The binder, a nanobody, covers a surface of the sporulation protein YabP from Eubacteriales made of two stretches of strand and their adjoining loops, where acidic and hydrophobic side chains mingle. All structures and binding effects here are computed rather than measured, and may be mistaken.

Target: MSDEFNKKKHTFFMANRETAEISGVTDVDSFNEEEITAVTDYGEMMIKGSGLQVEALDLETGVLKIGGNVAAVVYTERKVSKSKFGRLFS

Starting binder: QVQLVESGGGLVQAGGSLRLSCAASGSIFPNNPAGWYRQAPGKQRELVAAINPDGMTIYADSVKGRFTLSRDNAKNTVYLQMNSLKPEDTAVYYCNVRESDRYWGQGTQVTVSS

Predicted complex (target, then binder):
């Protein structure tokens, strides 16, 4: 309960599928010209495309700016809390 | 199992330079993303710089233009050249590699005095 109230706000803004500004970013997990993955309190945000580049990364404010050609944006849940113990109980 | 050993930290005056090194126990860096994180007292650990296998690098804005990440695959080592150091760069610096799991070094202290 308290962890939900302490989640860092996350926003996503994109212009023309060529530039994106993402807030609430705590880490960048993968990066190349086809994929950039930002870690947020609301999941891992996977940005897929071509010519992708990180234009700015301010982790004190949690802002990530990306340029290139964006084809898809997908959120996935963080995997760490779903270990083999989770499988044993389900 | 991957072992990472950081070195090169220390005490330096503002405006100075340090070069951090991270050596791995296996041939890990050619095929896996690697980088440096830092953690100051009372703050969250934050990414400083990272390099992927094809050589693309990213830098936190706070260090861009001052820090340079490089890789020597023959020595299985990554380096962080830190120039124009500032007191706010004071932190424990950790080497990281992302294989199937994330592997971390023990950390090396960097202290920048004014």
């Amino acid at each position: 309960m308290s962890d939900e109230f302490n989640k860092k706000k996350h926003t996503f803004f994109m212009a023309n599928r060529e530039t994106a500004e993402i807030s609430g970013v705590t880490d960048v997990d993968s990066f190349n010209e086809e994929e950039i993955t930002a870690v947020t309190d609301y999941g891992e945000m996977m940005i897929k495309g071509s010519g992708l580049q990180v234009e700015a990364l301010d982790l004190e404010t949690g802002v990530l700016k990306i340029g290139g050609n964006v084809a898809a944006v997908v959120y996935t849940e963080r995997k760490v809390s779903k270990s083999k113990f989770g499988r044993l109980f389900s | 199992q991957v072992q990472l050993v950081e070195s090169g930290g220390g005490l330096v005056q503002a405006g100075g330079s340090l070069r951090l090194s991270c050596a791995a126990s296996g041939s890990i860096f050619p095929n896996n993303p690697a980088g440096w994180y830092r953690q100051a007292p009372g703050k969250q650990r934050e990414l400083v710089a990272a390099i992927n296998p094809d050589g693309m690098t990213i830098y936190a804005d706070s260090v861009k233009g001052r820090f340079t990440l490089s890789r020597d695959n023959a020595k299985n080592t990554v380096y962080l050249q830190m120039n124009s150091l500032k007191p706010e760069d004071t932190a424990v610096y950790y080497c990281n590699v992302r294989e199937s799991d994330r592997y971390w070094g023990q950390g090396t202290q960097v202290t920048v005095s004014s």

Numbering is sequential along each chain, not by an antibody scheme. Every replacement is made in the binder and judged against the parent sequence, the best design so far.

## Trial 1: position 58

Does the binder bind better with leucine in place of Ile58?

Prediction: No, about the same. This CDR2 side chain still rests against target Val28, Phe31 and Val54, and adds target Leu57. The hydrophobic patch seems to accept either isomer. Ile58 stays.

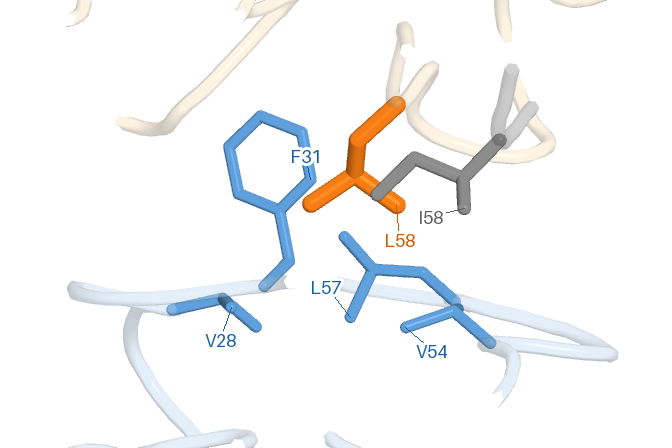
Leucine in place of Ile58 near target Val28, Phe31, Val54 and Leu57, with the old side chain gray, the new orange and the target blue. Only one of the repeated predictions is pictured each time, with dashes for its possible hydrogen bonds; the text counts only contacts that most of the models share.

## Trial 2: position 59

Can asparagine in place of Tyr59 be regarded as beneficial?

Prediction: No, it is detrimental. Both CDR2 residues only graze target Leu57, so the contacts leave the loss unexplained. Tyr59 stays.

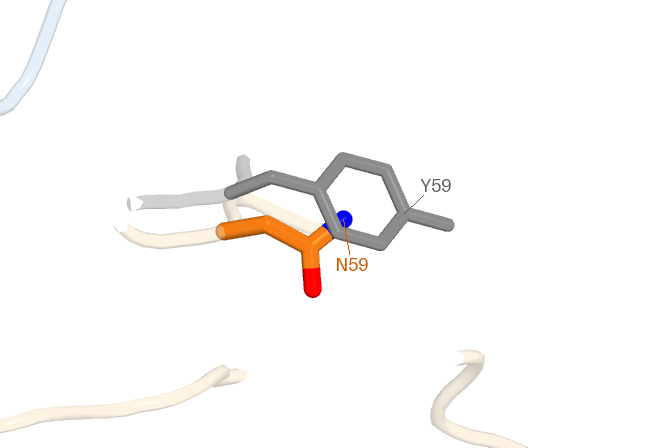
Asparagine in place of Tyr59, with no target residue close enough to draw.

## Trial 3: positions 50 and 52

Would you expect asparagine in place of Ala50, with tyrosine in place of Asn52, to help?

Prediction: No, they should greatly hinder engagement. Both original CDR2 residues lie against target Phe31, and Asn52 hydrogen-bonds to its backbone. The variant has no reliable pose; either larger side chain might crowd this spot. Neither is kept.

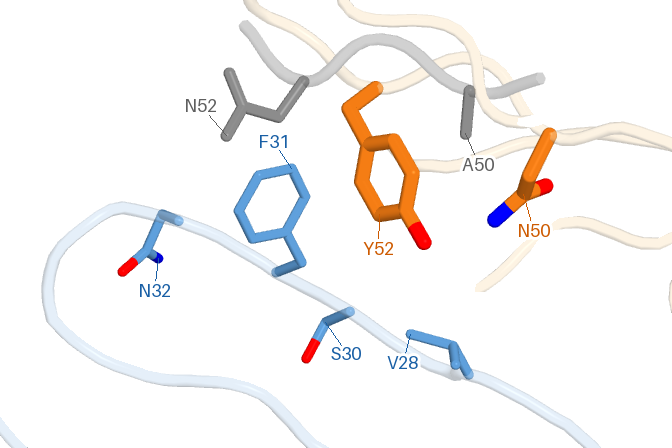
Asparagine in place of Ala50 and tyrosine in place of Asn52, near target Val28, Ser30, Phe31 and Asn32.

## Trial 4: position 56

Is asparagine in place of Met56 a downgrade from the parent sequence?

Prediction: Yes, a downgrade. In CDR2, methionine covers target Phe31 and Asn32. Asparagine trades that for a hydrogen bond to the Phe31 backbone, apparently poor compensation. Met56 stays.

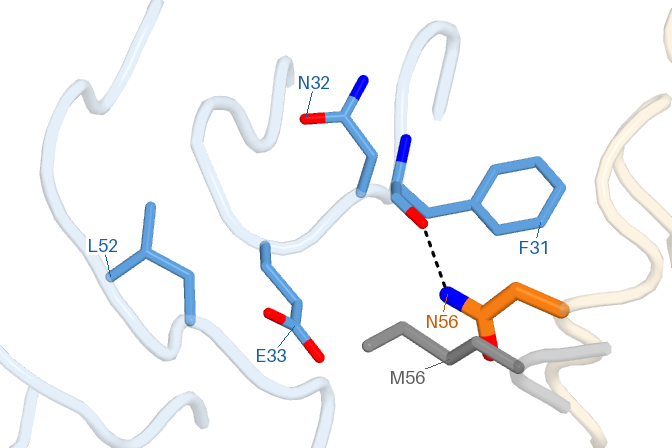
Asparagine in place of Met56, near target Phe31, Asn32, Glu33 and Leu52.

## Trial 5: positions 59 and 98

With leucine in place of Tyr59 and isoleucine in place of Arg98, is binding more or less avid?

Prediction: Far less avid. Tyr59 hardly meets the target, but Arg98 in CDR3 forms salt bridges with target Asp27 and Asp29 and backbone hydrogen bonds with Val28 and Asp29. An isoleucine side chain can do neither, though both replacements may contribute. No dependable pose emerges, and both are dropped.

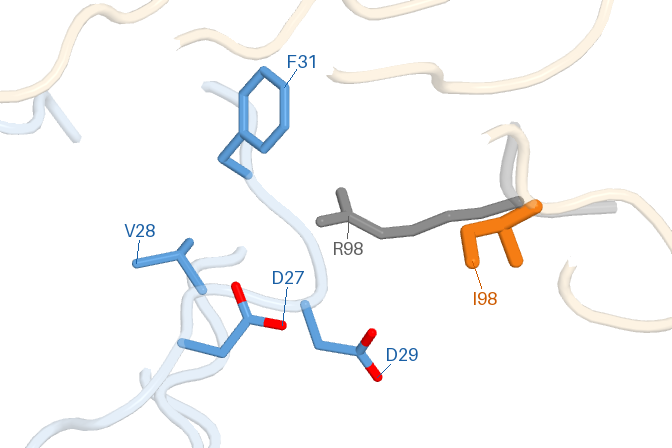
Isoleucine in place of Arg98, laid onto the parent's pose near target Asp27, Val28, Asp29 and Phe31.

## Trial 6: positions 52 and 56

Does the binder bind better with threonine in place of Asn52 and lysine in place of Met56?

Prediction: No, far worse. Both original residues grip target Phe31, and the variant cannot be placed with confidence. Threonine may miss the backbone hydrogen bond, and lysine brings charge toward an aromatic ring. Neither is kept.

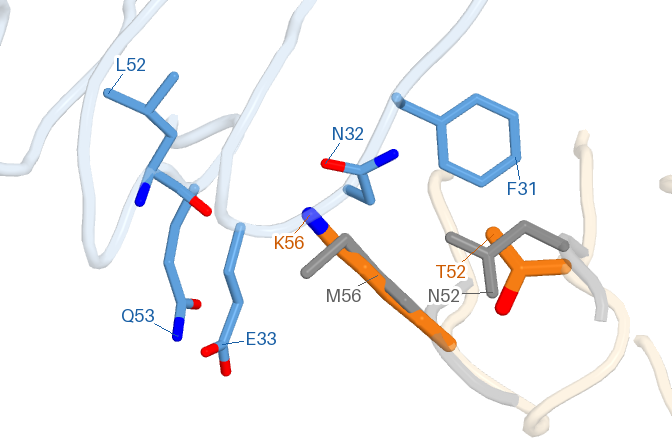
Threonine in place of Asn52 and lysine in place of Met56, laid onto the parent's pose near target Phe31, Asn32 and Glu33.

## Trial 7: position 51

Can leucine in place of Ile51 be considered beneficial?

Prediction: No, it is detrimental. Each only brushes target Phe31, so the cause may lie in how CDR2 is supported. Ile51 stays.

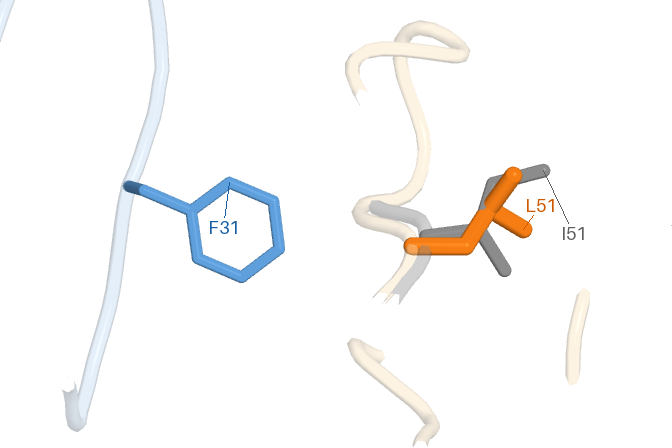
Leucine in place of Ile51, near target Phe31.

## Trial 8: position 33

Would you expect aspartate in place of Pro33 to help?

Prediction: Yes, it should help. This CDR1 position goes from no lasting contact to lightly touching target Asp29, Ser30 and Phe31. That hardly explains the gain, especially beside another acid; removing proline may let the loop settle. Asp33 joins the parent sequence.

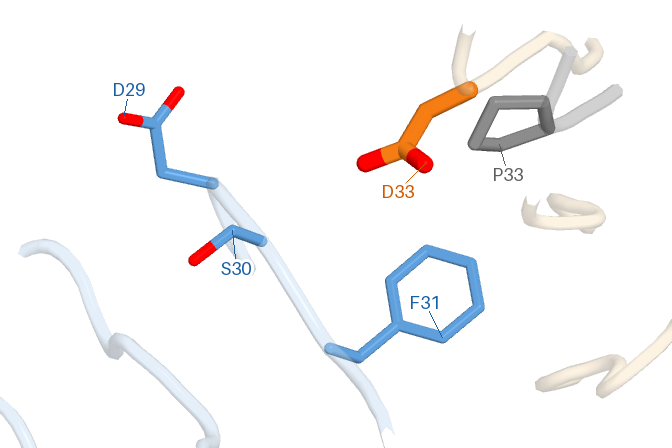
Aspartate in place of Pro33, near target Asp29, Ser30 and Phe31.

## Trial 9: positions 50 and 54

Is valine in place of Ala50, with leucine in place of Asp54, a downgrade?

Prediction: Yes, a large one. Valine still meets target Phe31, leucine loses a faint CDR2 contact with target Asn32, and binder Met56 gains target Glu33. These small shifts single out neither replacement. Both are dropped.

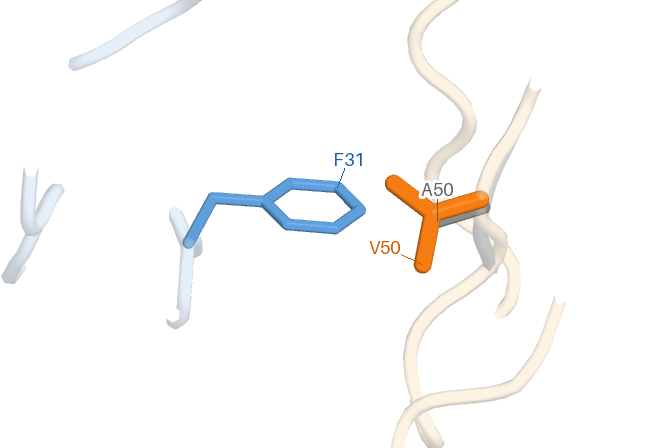
Valine in place of Ala50, near target Phe31.

## Trial 10: position 98

With serine in place of Arg98, is binding more or less avid?

Prediction: Less avid. The salt bridge to target Asp27 and the hydrogen bonds to the target backbone disappear. Short, neutral serine presumably cannot reach this acidic strand. Arg98 stays.

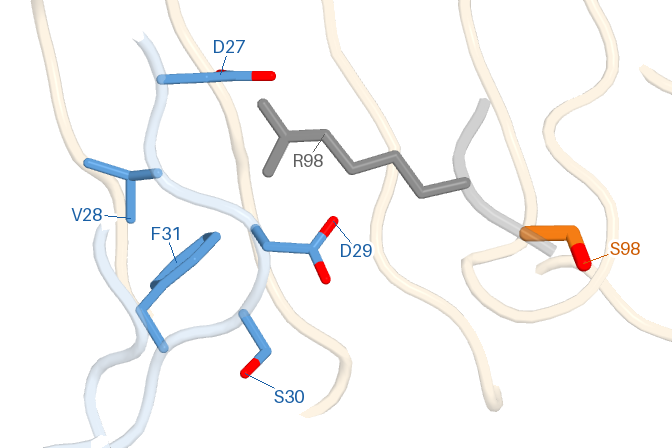
Serine in place of Arg98, near target Asp27, Val28 and Asp29.

## Trial 11: position 102

Does the binder bind better with proline in place of Arg102?

Prediction: No, about the same. This CDR3 position loses salt bridges to target Asp27 and Asp29 and merely skims target Arg87. Those bridges seem dispensable, perhaps because binder Arg98 serves the same patch. Arg102 stays.

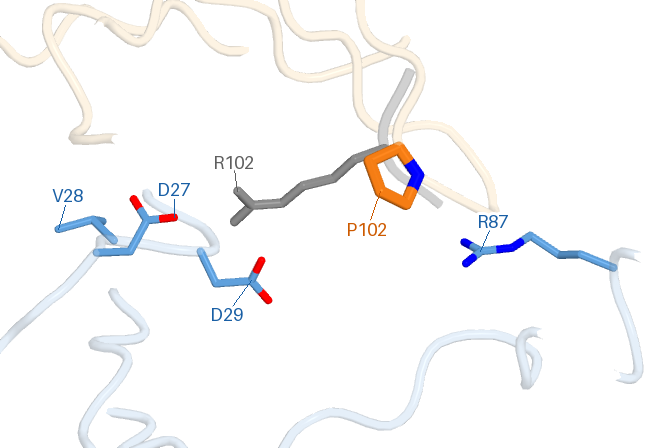
Proline in place of Arg102, near target Asp27, Val28, Asp29 and Arg87.

## Trial 12: position 52

Can isoleucine in place of Asn52 be regarded as beneficial?

Prediction: No, it is highly detrimental, leaving no trustworthy pose. Isoleucine is similar in size but lacks the amide that hydrogen-bonds to the backbone of target Phe31, suggesting that bulk alone is insufficient. Asn52 stays.

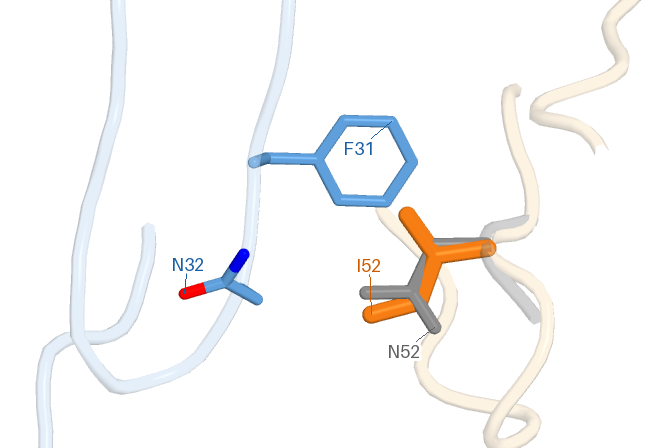
Isoleucine in place of Asn52, laid onto the parent's pose near target Phe31 and Asn32.

## Trial 13: positions 34 and 98

Would you expect serine in place of Ala34, with lysine in place of Arg98, to help?

Prediction: Yes, they should help. Position 34 in CDR1 has no stable target contact either way. Lysine keeps the positive charge but pairs with target Asp29 instead of Asp27, while binder Arg102 swaps its Asp27 bridge for a hydrogen bond to the Asp29 backbone. That focus may be favorable, but the credit cannot be divided. Both join the parent sequence.

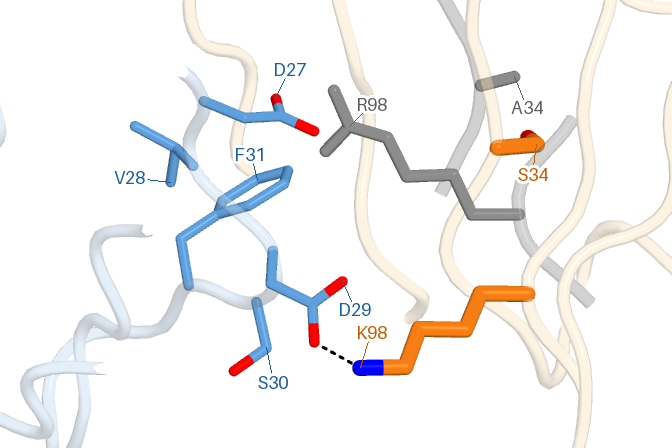
Serine in place of Ala34 and lysine in place of Arg98, near target Asp27, Asp29 and Phe31.

## Trial 14: positions 58 and 103

Is phenylalanine in place of both Ile58 and Tyr103 a downgrade?

Prediction: Yes, a severe one. Phe58 retains target Val28, Phe31 and Val54, and position 103 in CDR3 remains out of contact. Elsewhere, binder Glu46 and Leu47 gain contacts while binder Asp61 leaves target Asp58. The larger ring may shift the fit, though position 103 could also matter. Neither is kept.

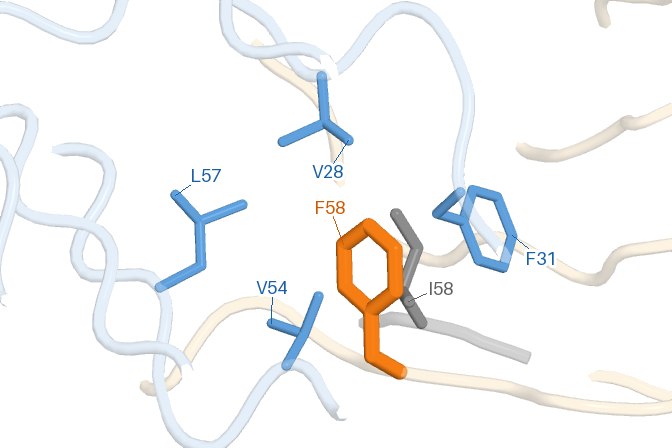
Phenylalanine in place of Ile58, near target Val28, Phe31, Val54 and Leu57.

## Trial 15: position 30

With serine in place of Pro30, is binding more or less avid?

Prediction: Apparently neither. This CDR1 position makes no persistent target contact before or after. Pro30 stays.

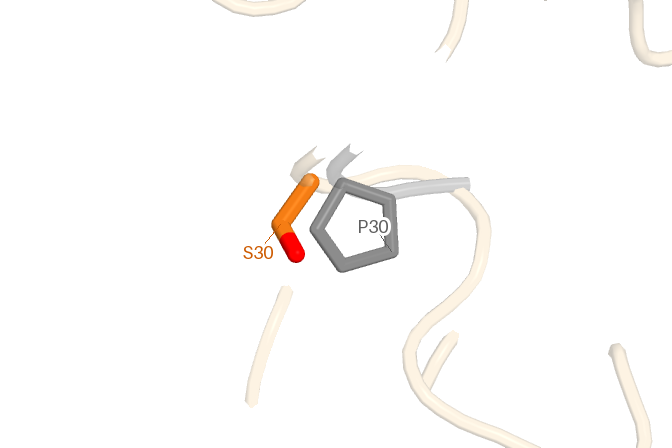
Serine in place of Pro30, with no target residue close enough to draw.

## Trial 16: positions 57 and 99

Does the binder bind better with isoleucine in place of Thr57 and leucine in place of Glu99?

Prediction: Yes, better. Neither position, in CDR2 and CDR3 respectively, holds a target contact before or after. Shedding a negative charge might suit this acidic surface, but the contacts offer no explanation. Both join the parent sequence.

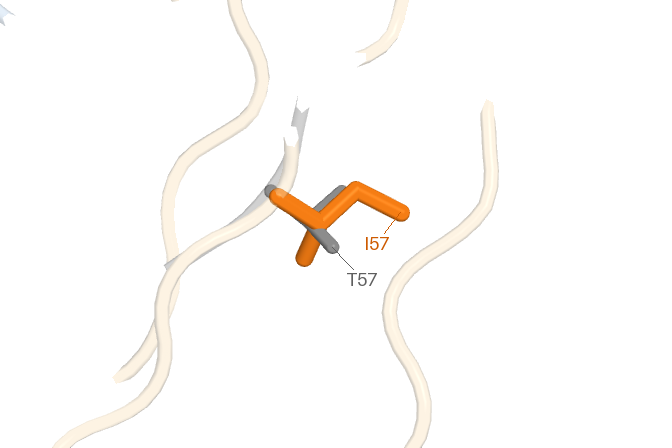
Isoleucine in place of Thr57, with no target residue close enough to draw.

## Trial 17: positions 50 and 59

Can isoleucine in place of Ala50, with histidine in place of Tyr59, be considered beneficial?

Prediction: No, the pair is detrimental. Contacts with target Phe31 and, faintly, Leu57 persist. Binder Leu47 gains target Leu57, but binder Ile58 loses target Val28, perhaps displaced by the added bulk. Losing Tyr59 may also hurt. Both are dropped.

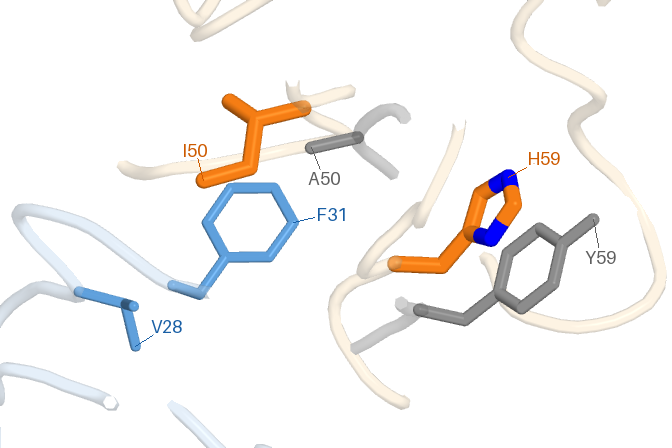
Isoleucine in place of Ala50 and histidine in place of Tyr59, near target Val28 and Phe31.

## Trial 18: position 52

Would you expect glycine in place of Asn52 to help?

Prediction: No, it should strongly hinder engagement. The hydrogen bond and close packing with target Phe31 dwindle to a slight touch. Binder Asp33 now leans on that residue, apparently without making up the loss. Asn52 stays.

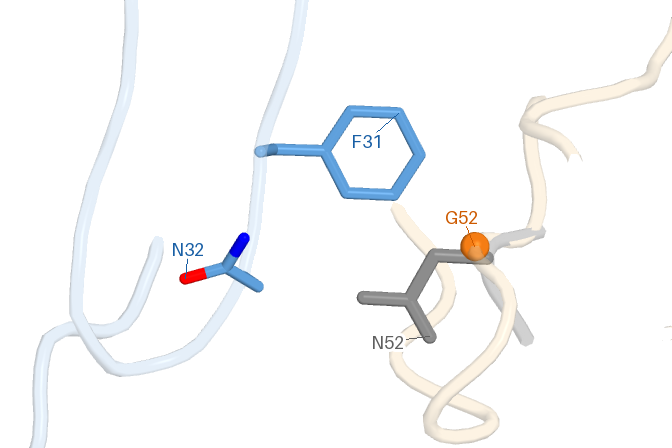
Glycine in place of Asn52, near target Phe31 and Asn32.

## Trial 19: positions 58 and 102

Is aspartate in place of both Ile58 and Arg102 a downgrade?

Prediction: Yes, a large one, with no credible pose. One acid replaces the side chain on the target's hydrophobic patch, and the other replaces a salt-bridge partner of target Asp29. Buried charge and repulsion are both plausible causes. Neither is kept.

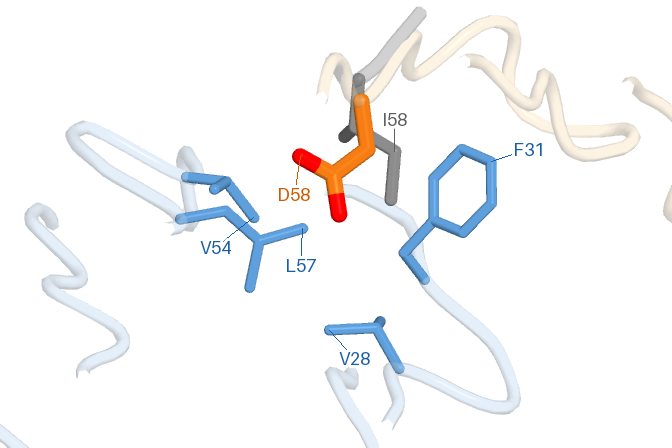
Aspartate in place of Ile58, laid onto the parent's pose near target Val28, Phe31, Val54 and Leu57.

## What the target wants

The best design comes from trial 16 and carries Asp33, Ser34, Ile57, Lys98 and Leu99. It is predicted to bind far better than the start, with a confidently modelled interface.

Final binder: QVQLVESGGGLVQAGGSLRLSCAASGSIFPNNDSGWYRQAPGKQRELVAAINPDGMIIYADSVKGRFTLSRDNAKNTVYLQMNSLKPEDTAVYYCNVKLSDRYWGQGTQVTVSS

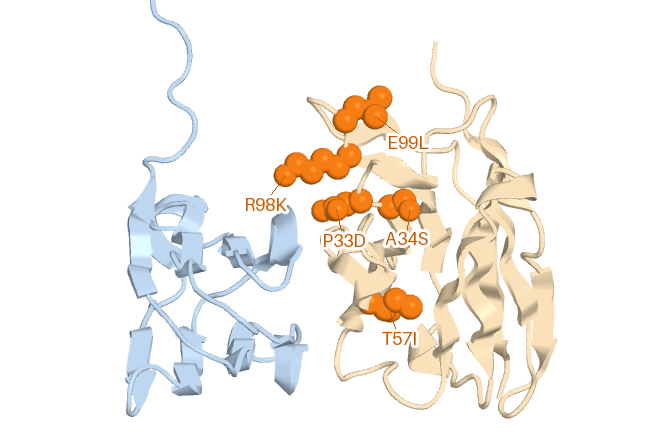
The final complex, with the target pale blue, the binder pale orange and side chains that differ from the start as orange spheres.

Around target Phe31, the predictions favor binder Asn52 for its backbone hydrogen bond, Met56 for packing, and isoleucine or leucine at 58 for the patch shared with target Val28 and Val54. Small Ala50 looks safest, though it is never varied alone.

Facing target Asp27 and Asp29, they favor a long, positive side chain at binder position 98, while Arg102 appears less important. Framework Tyr37 hydrogen-bonds to target Asp27, and framework Asp61 to the backbone of target Leu57; neither is tested. At the margins, Asp33 is favored, as are Ser34 with Lys98 and Ile57 with Leu99.

The predictions argue against replacing binder Asn52, Ile51 or Tyr59, putting asparagine at 56, or removing the charge at 98. More tentatively, from paired replacements, they disfavor bulk at 50, a ring or an acid at 58, and an acid at 102.